Mutating a nanobody against a Methanosphera HMA domain-containing protein

The surface our nanobody covers is a patch of loops and neighboring helices on an HMA domain-containing protein from Methanosphaera. It combines acidic side chains with a nonpolar stretch of methionine, valine and phenylalanine. Every structure and every effect of a mutation here is computed, not measured.

The target sequence is: MSEEVFIVEDMMCSACENTITKTLSNNENISNVNVDLETKEVTVEYDESKLDVEEILSSLDNVGFPATIKKKP

The starting nanobody is: QLQLVESGGGLVQAGGSLRLSCTASGRTRTMGWFRQGPGKEREFVALINVRVDSTYYADSVKGRFTISRDNAKNTLYLQMNSLKSEDTAVYYCAAIDEYDYERKSYFYWGKGTRVTVSS

Folding the sequences together gives this model.
Amino acid sequence: MSEEVFIVEDMMCSACENTITKTLSNNENISNVNVDLETKEVTVEYDESKLDVEEILSSLDNVGFPATIKKKP
Amino acid sequence: QLQLVESGGGLVQAGGSLRLSCTASGRTRTMGWFRQGPGKEREFVALINVRVDSTYYADSVKGRFTISRDNAKNTLYLQMNSLKSEDTAVYYCAAIDEYDYERKSYFYWGKGTRVTVSS
Repeated sequence: MSEEVFIVEDMMCSACENTITKTLSNNENISNVNVDLETKEVTVEYDESKLDVEEILSSLDNVGFPATIKKKP
Repeated sequence: QLQLVESGGGLVQAGGSLRLSCTASGRTRTMGWFRQGPGKEREFVALINVRVDSTYYADSVKGRFTISRDNAKNTLYLQMNSLKSEDTAVYYCAAIDEYDYERKSYFYWGKGTRVTVSS
């Protein structure tokens, strides 16, 4: 299991959070999704042996919430 | 710099309808409506993602308000039906323009248009 944090700038509302959560939670290789509207951060726990970050990015882009990976310090 | 101009606000009786418009001076990615009632914080009303044409609503307005967009005119609409006194607020248009190479998208607000719902 790996954890990645994405920045989703278009997430301006609680309904947007629900769409992002639903979209990502439909993937059986994602075990947890946390969405923070204030920071625009989406934290995803996933099985890195079956799902890569590019697939997560594509899923978000396809529903209108393009994301970038939060850079680590 | 993206400019947003709202119009269509006014005085309406409870149960009535009103249509708000917002014209953008340039290309937008995501557009929406927010409102601020007397003594309240600004709150989300409705959002449209232009690329995938998906819409989102606050629970308080679902079934009564409809967001839409005319791409040819760069104009965002909010059709408000079955208006209630609690819908009284200044309504703001908001938009995100496109990414630039080195920066995040910019978030822009209009000046607002006042809606008053009398009982």

We number each chain sequentially, without an antibody numbering scheme. In the binder's first loop, Arg29 and Thr30 engage target Asp10. Framework residues Phe34 and Leu47 rest against target Met12, and Phe44 against target Cys13. The second loop covers target Asp61, Val63 and Gly64, while the third reaches target Glu9, Asp10 and Met12. All mutations are in the binder, and each variant is built on and compared with the incumbent, the best design so far.

We begin with asparagine 49 to glycine and serine 105 to arginine. The predicted interaction loses strength against the incumbent. Asn49 hydrogen-bonds to the backbone of target Gly64, while Ser105 only grazes target Glu9. The variant has no reliable placement, but removing the side chain at 49 plausibly leaves a gap.

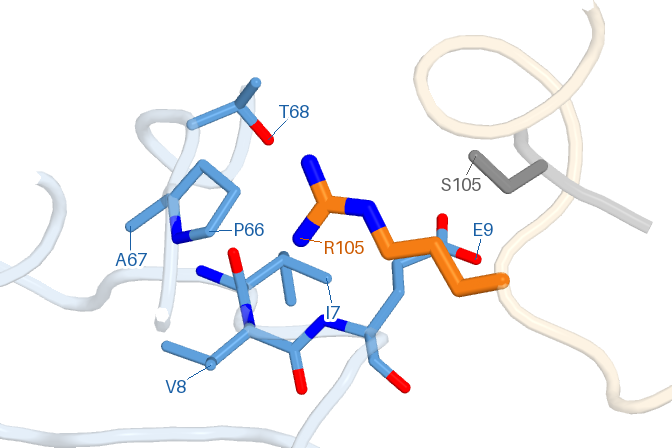
Serine 105 to arginine, overlaid on the incumbent's pose near target Glu9 and Pro66, with the old side chain gray, the new orange and the target blue. These views use one predicted model apiece and draw its polar contacts as dashes; only those that persist from model to model count as bonds in the text.

As for arginine 29 to tyrosine, isoleucine 96 to histidine and serine 105 to histidine, the binder is predicted to bind worse. Arg29 forms a salt bridge with target Asp10, which Ile96 also touches. The new contacts are uncertain, but tyrosine cannot supply that positive charge.

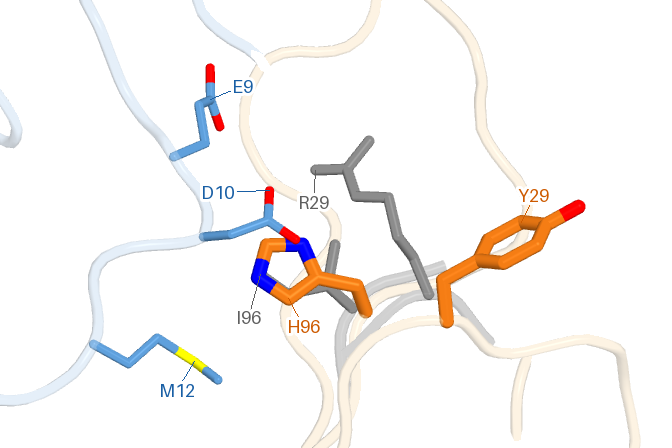
Isoleucine 96 to histidine and arginine 29 to tyrosine, overlaid near target Glu9, Asp10 and Met12.

Tyrosine 99 to threonine with lysine 104 to histidine appears to leave predicted binding about the same, and the incumbent stays. Tyr99 has no consistent partner, and Lys104 leans on target Glu9. Neither seems essential, although this variant's placement is also uncertain.

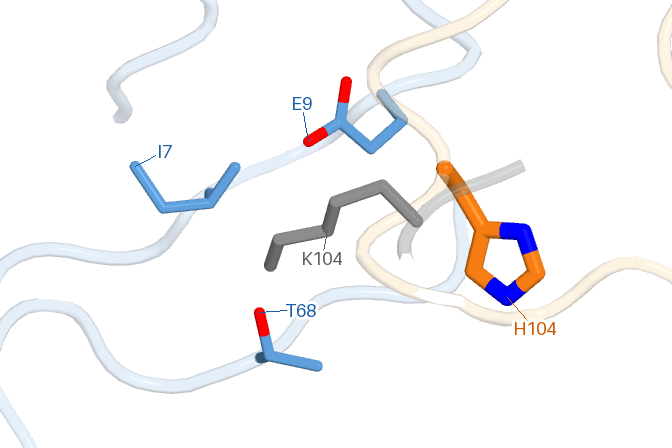
Lysine 104 to histidine, beside target Ile7, Glu9 and Thr68.

Next we examine valine 52 to tyrosine with tyrosine 99 to leucine, and the result is a predicted loss. Val52 sits against target Val63 and Gly64, whereas Tyr99 holds no steady contact. An aromatic ring may be too bulky at 52, though we have no dependable structure to check.

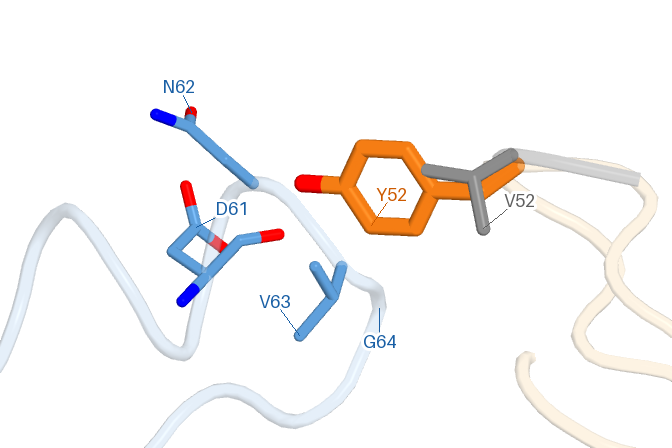
Valine 52 to tyrosine, overlaid near target Val63 and Gly64.

With isoleucine 96 to aspartate and lysine 104 to arginine, computed binding trails the incumbent's. The new geometry is unresolved. Arginine preserves the charge near target Glu9, but aspartate puts an acid where Ile96 touches target Asp10, so repulsion is a reasonable suspicion.

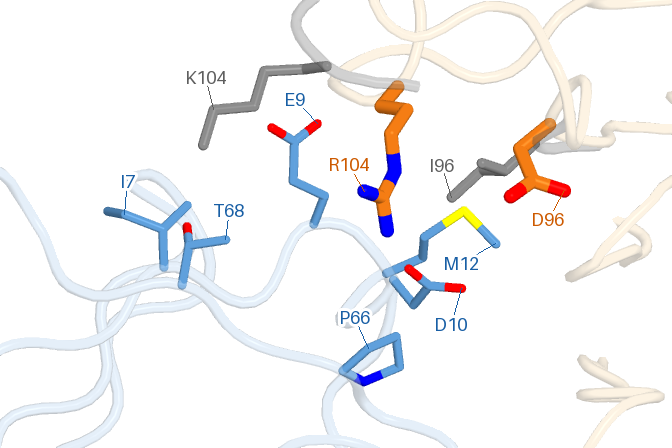
Lysine 104 to arginine and isoleucine 96 to aspartate, overlaid near target Glu9, Asp10 and Pro66.

The variant combining arginine 51 to lysine, isoleucine 96 to aspartate and lysine 104 to arginine loses predicted strength. Arg51 holds target Asp61 through both a salt bridge and a bond to its backbone, which lysine may struggle to reproduce. But no clear pose emerges, and the other two mutations already lose without it.

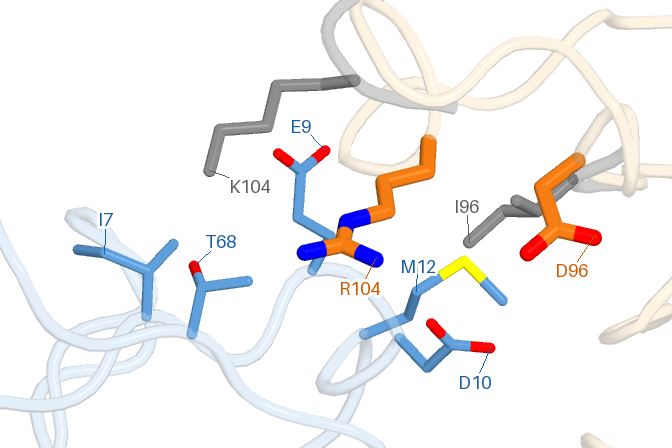
Lysine 104 to arginine and isoleucine 96 to aspartate, overlaid near target Glu9, Asp10 and Met12.

As for arginine 29 to lysine and lysine 104 to asparagine, modelled binding ends up worse. The original residues meet target Asp10 and Glu9, respectively, and their replacements cannot be placed reliably. Lysine may pair less well with the aspartate, or losing a positive charge near these acids may matter.

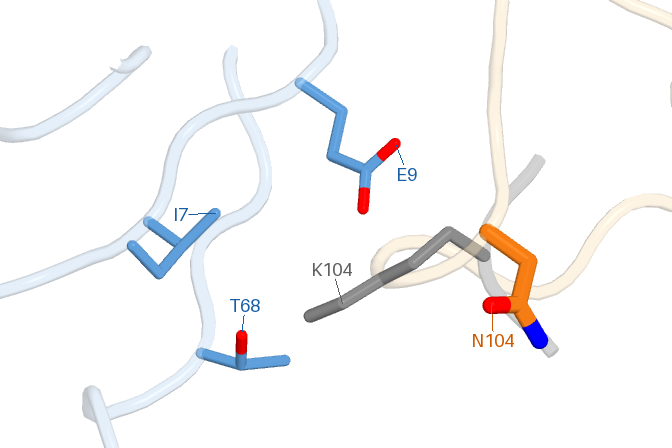
Lysine 104 to asparagine, overlaid near target Ile7, Glu9 and Thr68.

Leucine 47 to tyrosine, asparagine 49 to histidine and tyrosine 56 to serine together appear to impair predicted binding. Leu47 touches target Met12, Asn49 bonds to target Gly64, and Tyr56, just past the second loop, covers target Ala15, Thr19 and Phe65. Serine probably cannot cover as much, but with several sites altered and no trustworthy pose, the cause stays open.

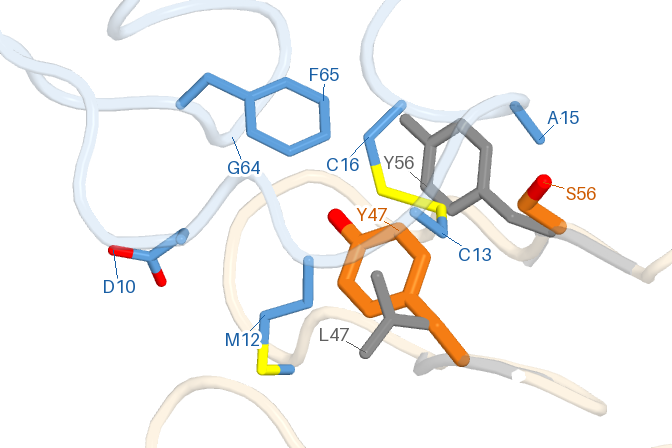
Tyrosine 56 to serine and leucine 47 to tyrosine, overlaid near target Met12, Ala15 and Phe65.

For threonine 30 to lysine, leucine 47 to histidine and tyrosine 56 to leucine, the computed result is a loss. The new contacts are unknown. The variant gives up the hydroxyl that bonds to target Asp10, a nonpolar partner for target Met12 and the ring against target Phe65, and any of these could be costly.

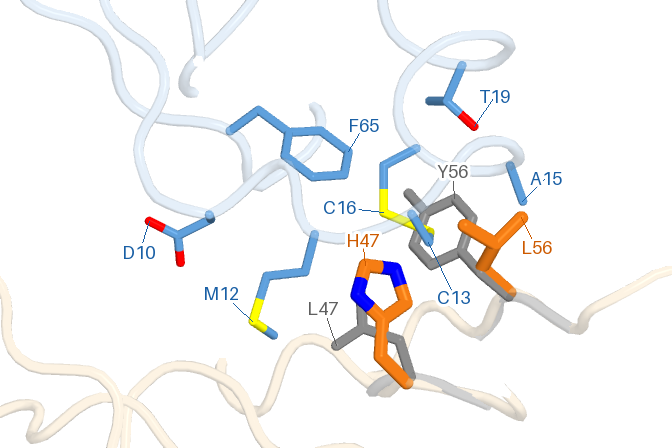
Tyrosine 56 to leucine and leucine 47 to histidine, overlaid near target Met12, Thr19 and Phe65.

With arginine 29 to asparagine, threonine 30 to serine and tyrosine 56 to valine, expected binding falls behind the incumbent's. Serine keeps a hydroxyl, but asparagine cannot form the salt bridge to target Asp10, and valine offers the target helix less surface. With the pose unsettled, these remain chemical inferences.

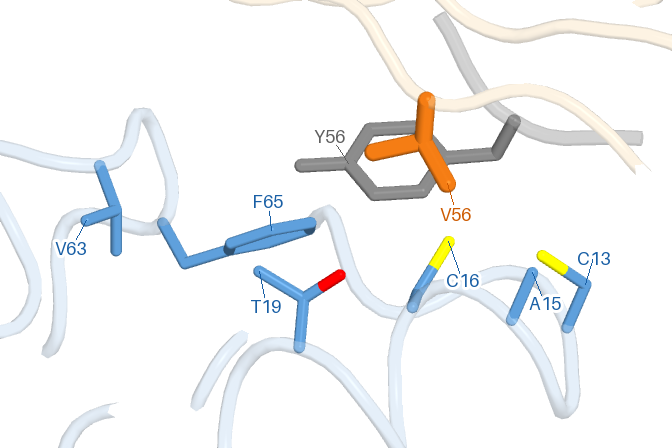
Tyrosine 56 to valine, beside target Ala15, Thr19 and Phe65.

The variant with threonine 30 to tryptophan and isoleucine 96 to aspartate loses predicted strength. Both original residues contact target Asp10. We cannot locate the replacements confidently, but that acid would presumably face a bulky ring and a like charge.

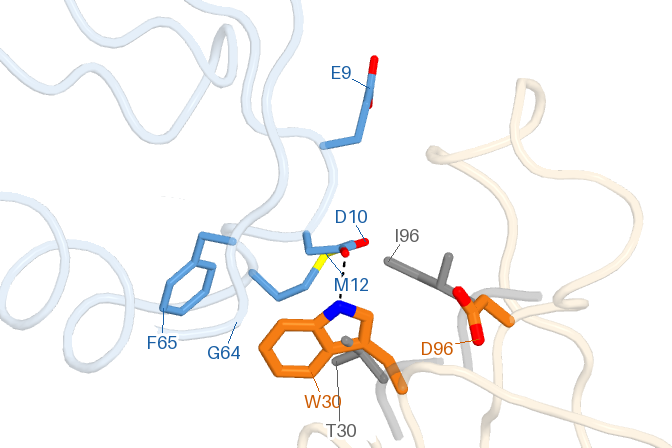
Threonine 30 to tryptophan and isoleucine 96 to aspartate, beside target Asp10 and Met12.

As for leucine 47 to isoleucine and asparagine 49 to glycine, the binder is expected to bind worse. Isoleucine changes the shape offered to target Met12, and glycine removes the side chain bonded to target Gly64. The pose is uncertain, but both glycine variants lose, hinting that position 49 needs filling.

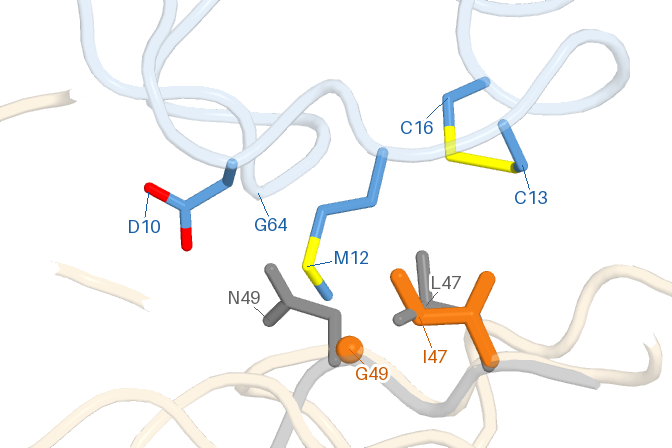
Leucine 47 to isoleucine and asparagine 49 to glycine, overlaid near target Met12 and Gly64.

Threonine 30 to tryptophan, arginine 51 to lysine and isoleucine 96 to glutamate appear to weaken modelled binding. They alter the partners of target Asp10 and Asp61 at once, and no firm placement results. Glutamate at 96 could meet the same repulsion as aspartate.

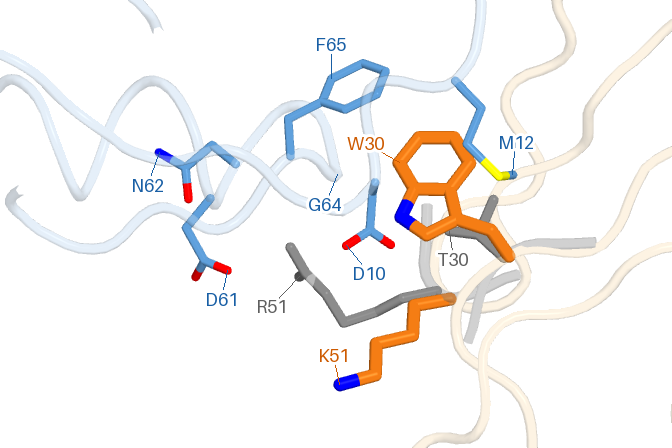
Threonine 30 to tryptophan and arginine 51 to lysine, overlaid near target Asp10 and Asp61.

Now we examine asparagine 49 to leucine, serine 54 to arginine and glutamate 102 to tyrosine, and the result is a large predicted gain. All three carry forward in the new incumbent. Leu49 gives up the hydrogen bond to target Gly64 but lies against both that glycine and target Phe65, and binder Tyr56 gains a hydrogen bond to target Thr19. Position 54 goes from brushing target Val63 to brushing Thr19, and 102 has no steady contact before or after. Better nonpolar packing at 49 is an attractive explanation. However, the other mutations make the binder more positive, which may suit an acidic target, so none gets sole credit.

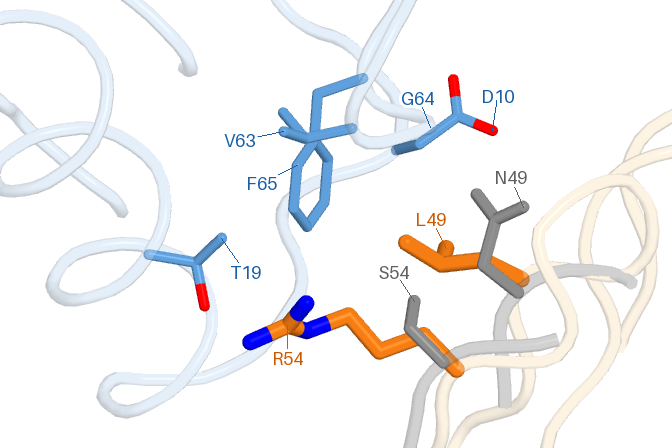
Asparagine 49 to leucine and serine 54 to arginine, beside target Thr19, Gly64 and Phe65.

With threonine 30 to serine, lysine 104 to arginine and serine 105 to proline, predicted binding trails the new incumbent's. Ser30 keeps the bond to target Asp10 and nestles against it, 104 has no steady contact in either design, and 105 touches target Glu9 in both. Binder Arg29 and Ile96 even add contacts with target Pro66 and Met12, respectively. The contacts do not explain this loss.

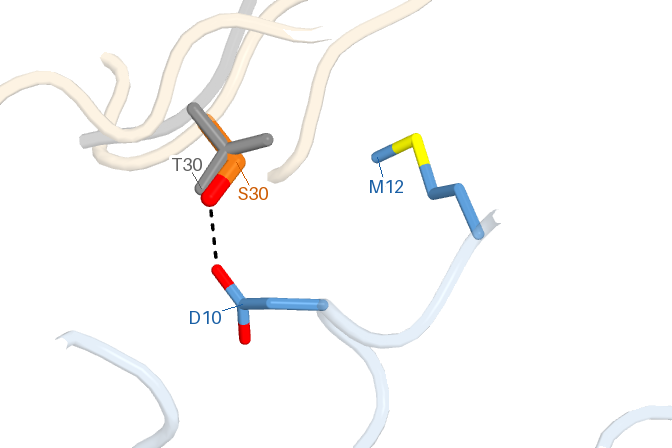
Threonine 30 to serine, beside target Asp10 and Met12.

The variant with serine 105 to proline and phenylalanine 107 to threonine gains predicted strength and becomes the incumbent. Thr107 keeps the phenylalanine's contact with target Met12 and adds a hydrogen bond to target Glu9. Pro105 stays against that glutamate and may stiffen the third loop. Binder Arg29, Thr30 and Ile96 gain packing against target Pro66, Asp10 and Met12, respectively. Proline also appears in the preceding loss, so threonine is a tempting explanation, but neither mutation is tested alone.

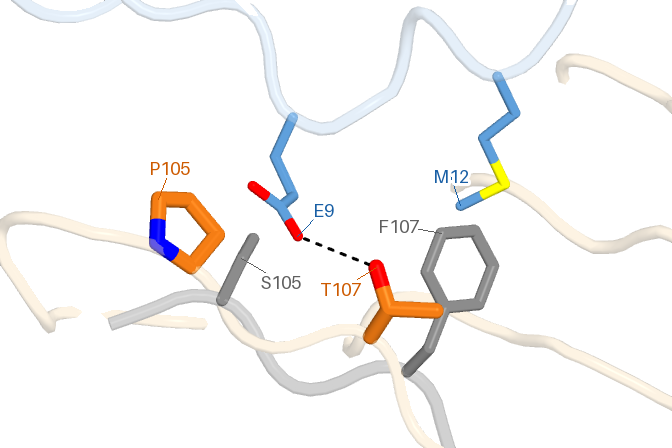
Phenylalanine 107 to threonine and serine 105 to proline, beside target Glu9 and Met12.

As for leucine 49 to phenylalanine and arginine 51 to phenylalanine, predicted binding ends up far worse. Phe49 still touches target Gly64 and Phe65, but Phe51 loses the whole grip on target Asp61. Binder Arg29 also leaves target Pro66, and a new backbone hydrogen bond between binder Thr107 and target Glu9 does not compensate. The lost arginine is the likelier cause, though extra bulk at 49 may contribute.

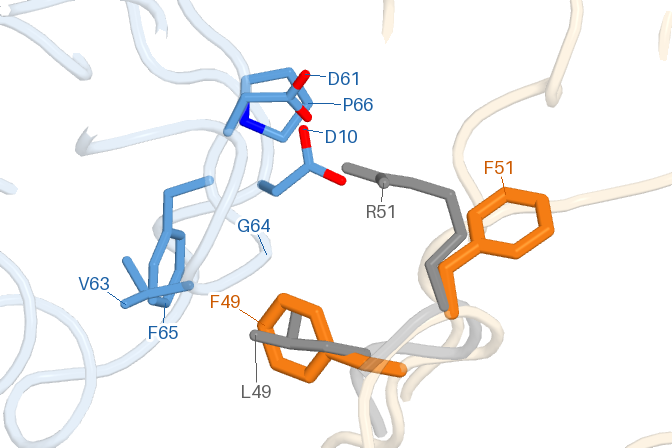
Leucine 49 to phenylalanine and arginine 51 to phenylalanine, beside target Asp61, Gly64 and Phe65.

Threonine 30 to tryptophan with arginine 54 to serine appears to impair computed binding severely. Trp30 presses against target Asp10 and Met12 but lacks threonine's hydrogen bond. Binder Phe34 and Leu47 both lose that methionine, and binder Arg29 loses target Pro66, suggesting that the ring wedges the surfaces apart. Ser54 gives up only glancing contacts with target Thr19 and Val63, though the lost charge could also matter.

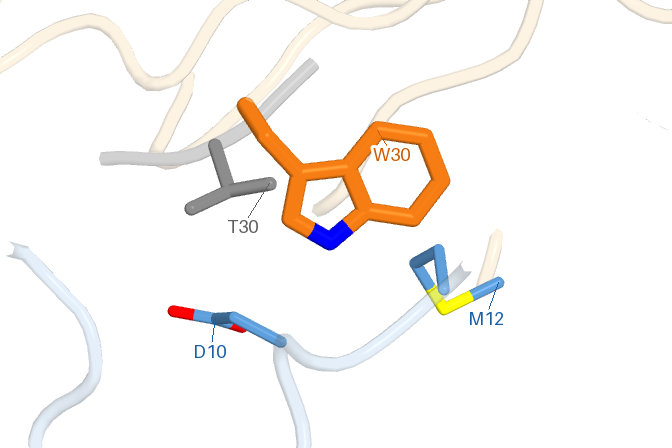
Threonine 30 to tryptophan, beside target Asp10 and Met12.

The best design overall carries asparagine 49 to leucine, serine 54 to arginine, glutamate 102 to tyrosine, serine 105 to proline and phenylalanine 107 to threonine. It is predicted to bind far better than the start, with a confidently modelled interface, although binder Arg103 sits close to the like charge of target Lys71.

Its sequence is: QLQLVESGGGLVQAGGSLRLSCTASGRTRTMGWFRQGPGKEREFVALILVRVDRTYYADSVKGRFTISRDNAKNTLYLQMNSLKSEDTAVYYCAAIDEYDYYRKPYTYWGKGTRVTVSS

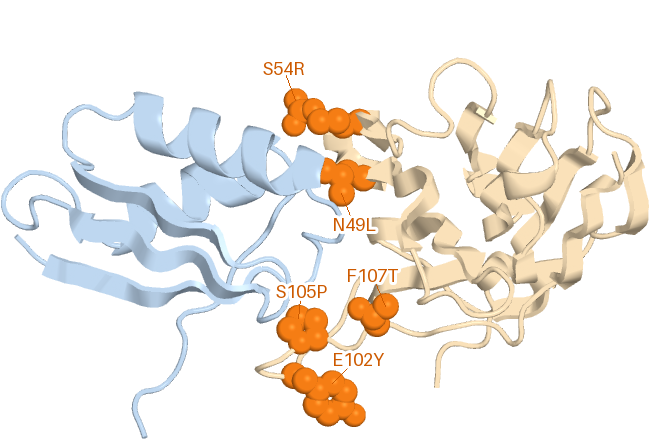
The final complex, with the target pale blue, the binder pale orange and side chains that differ from the start as orange spheres.

So what does this target want? The predictions favor polar partners for its acids: binder Arg29 and Thr30 for Asp10, binder Arg51 for Asp61, and a small hydrogen-bonding residue at 107, alongside Pro105, for Glu9. They favor nonpolar cover elsewhere, with binder Phe34, Leu47 and Ile96 around target Met12, binder Leu49 and Val52 over the target's Val63 to Phe65 stretch, and binder Tyr56 offering a ring and a hydroxyl to the helix bearing target Thr19. Because the mutations come in groups, the warnings are inferences: avoid acids at 96, bulk at 30 and 52, glycine at 49, smaller side chains at 56, and replacing the arginines at 29 and 51.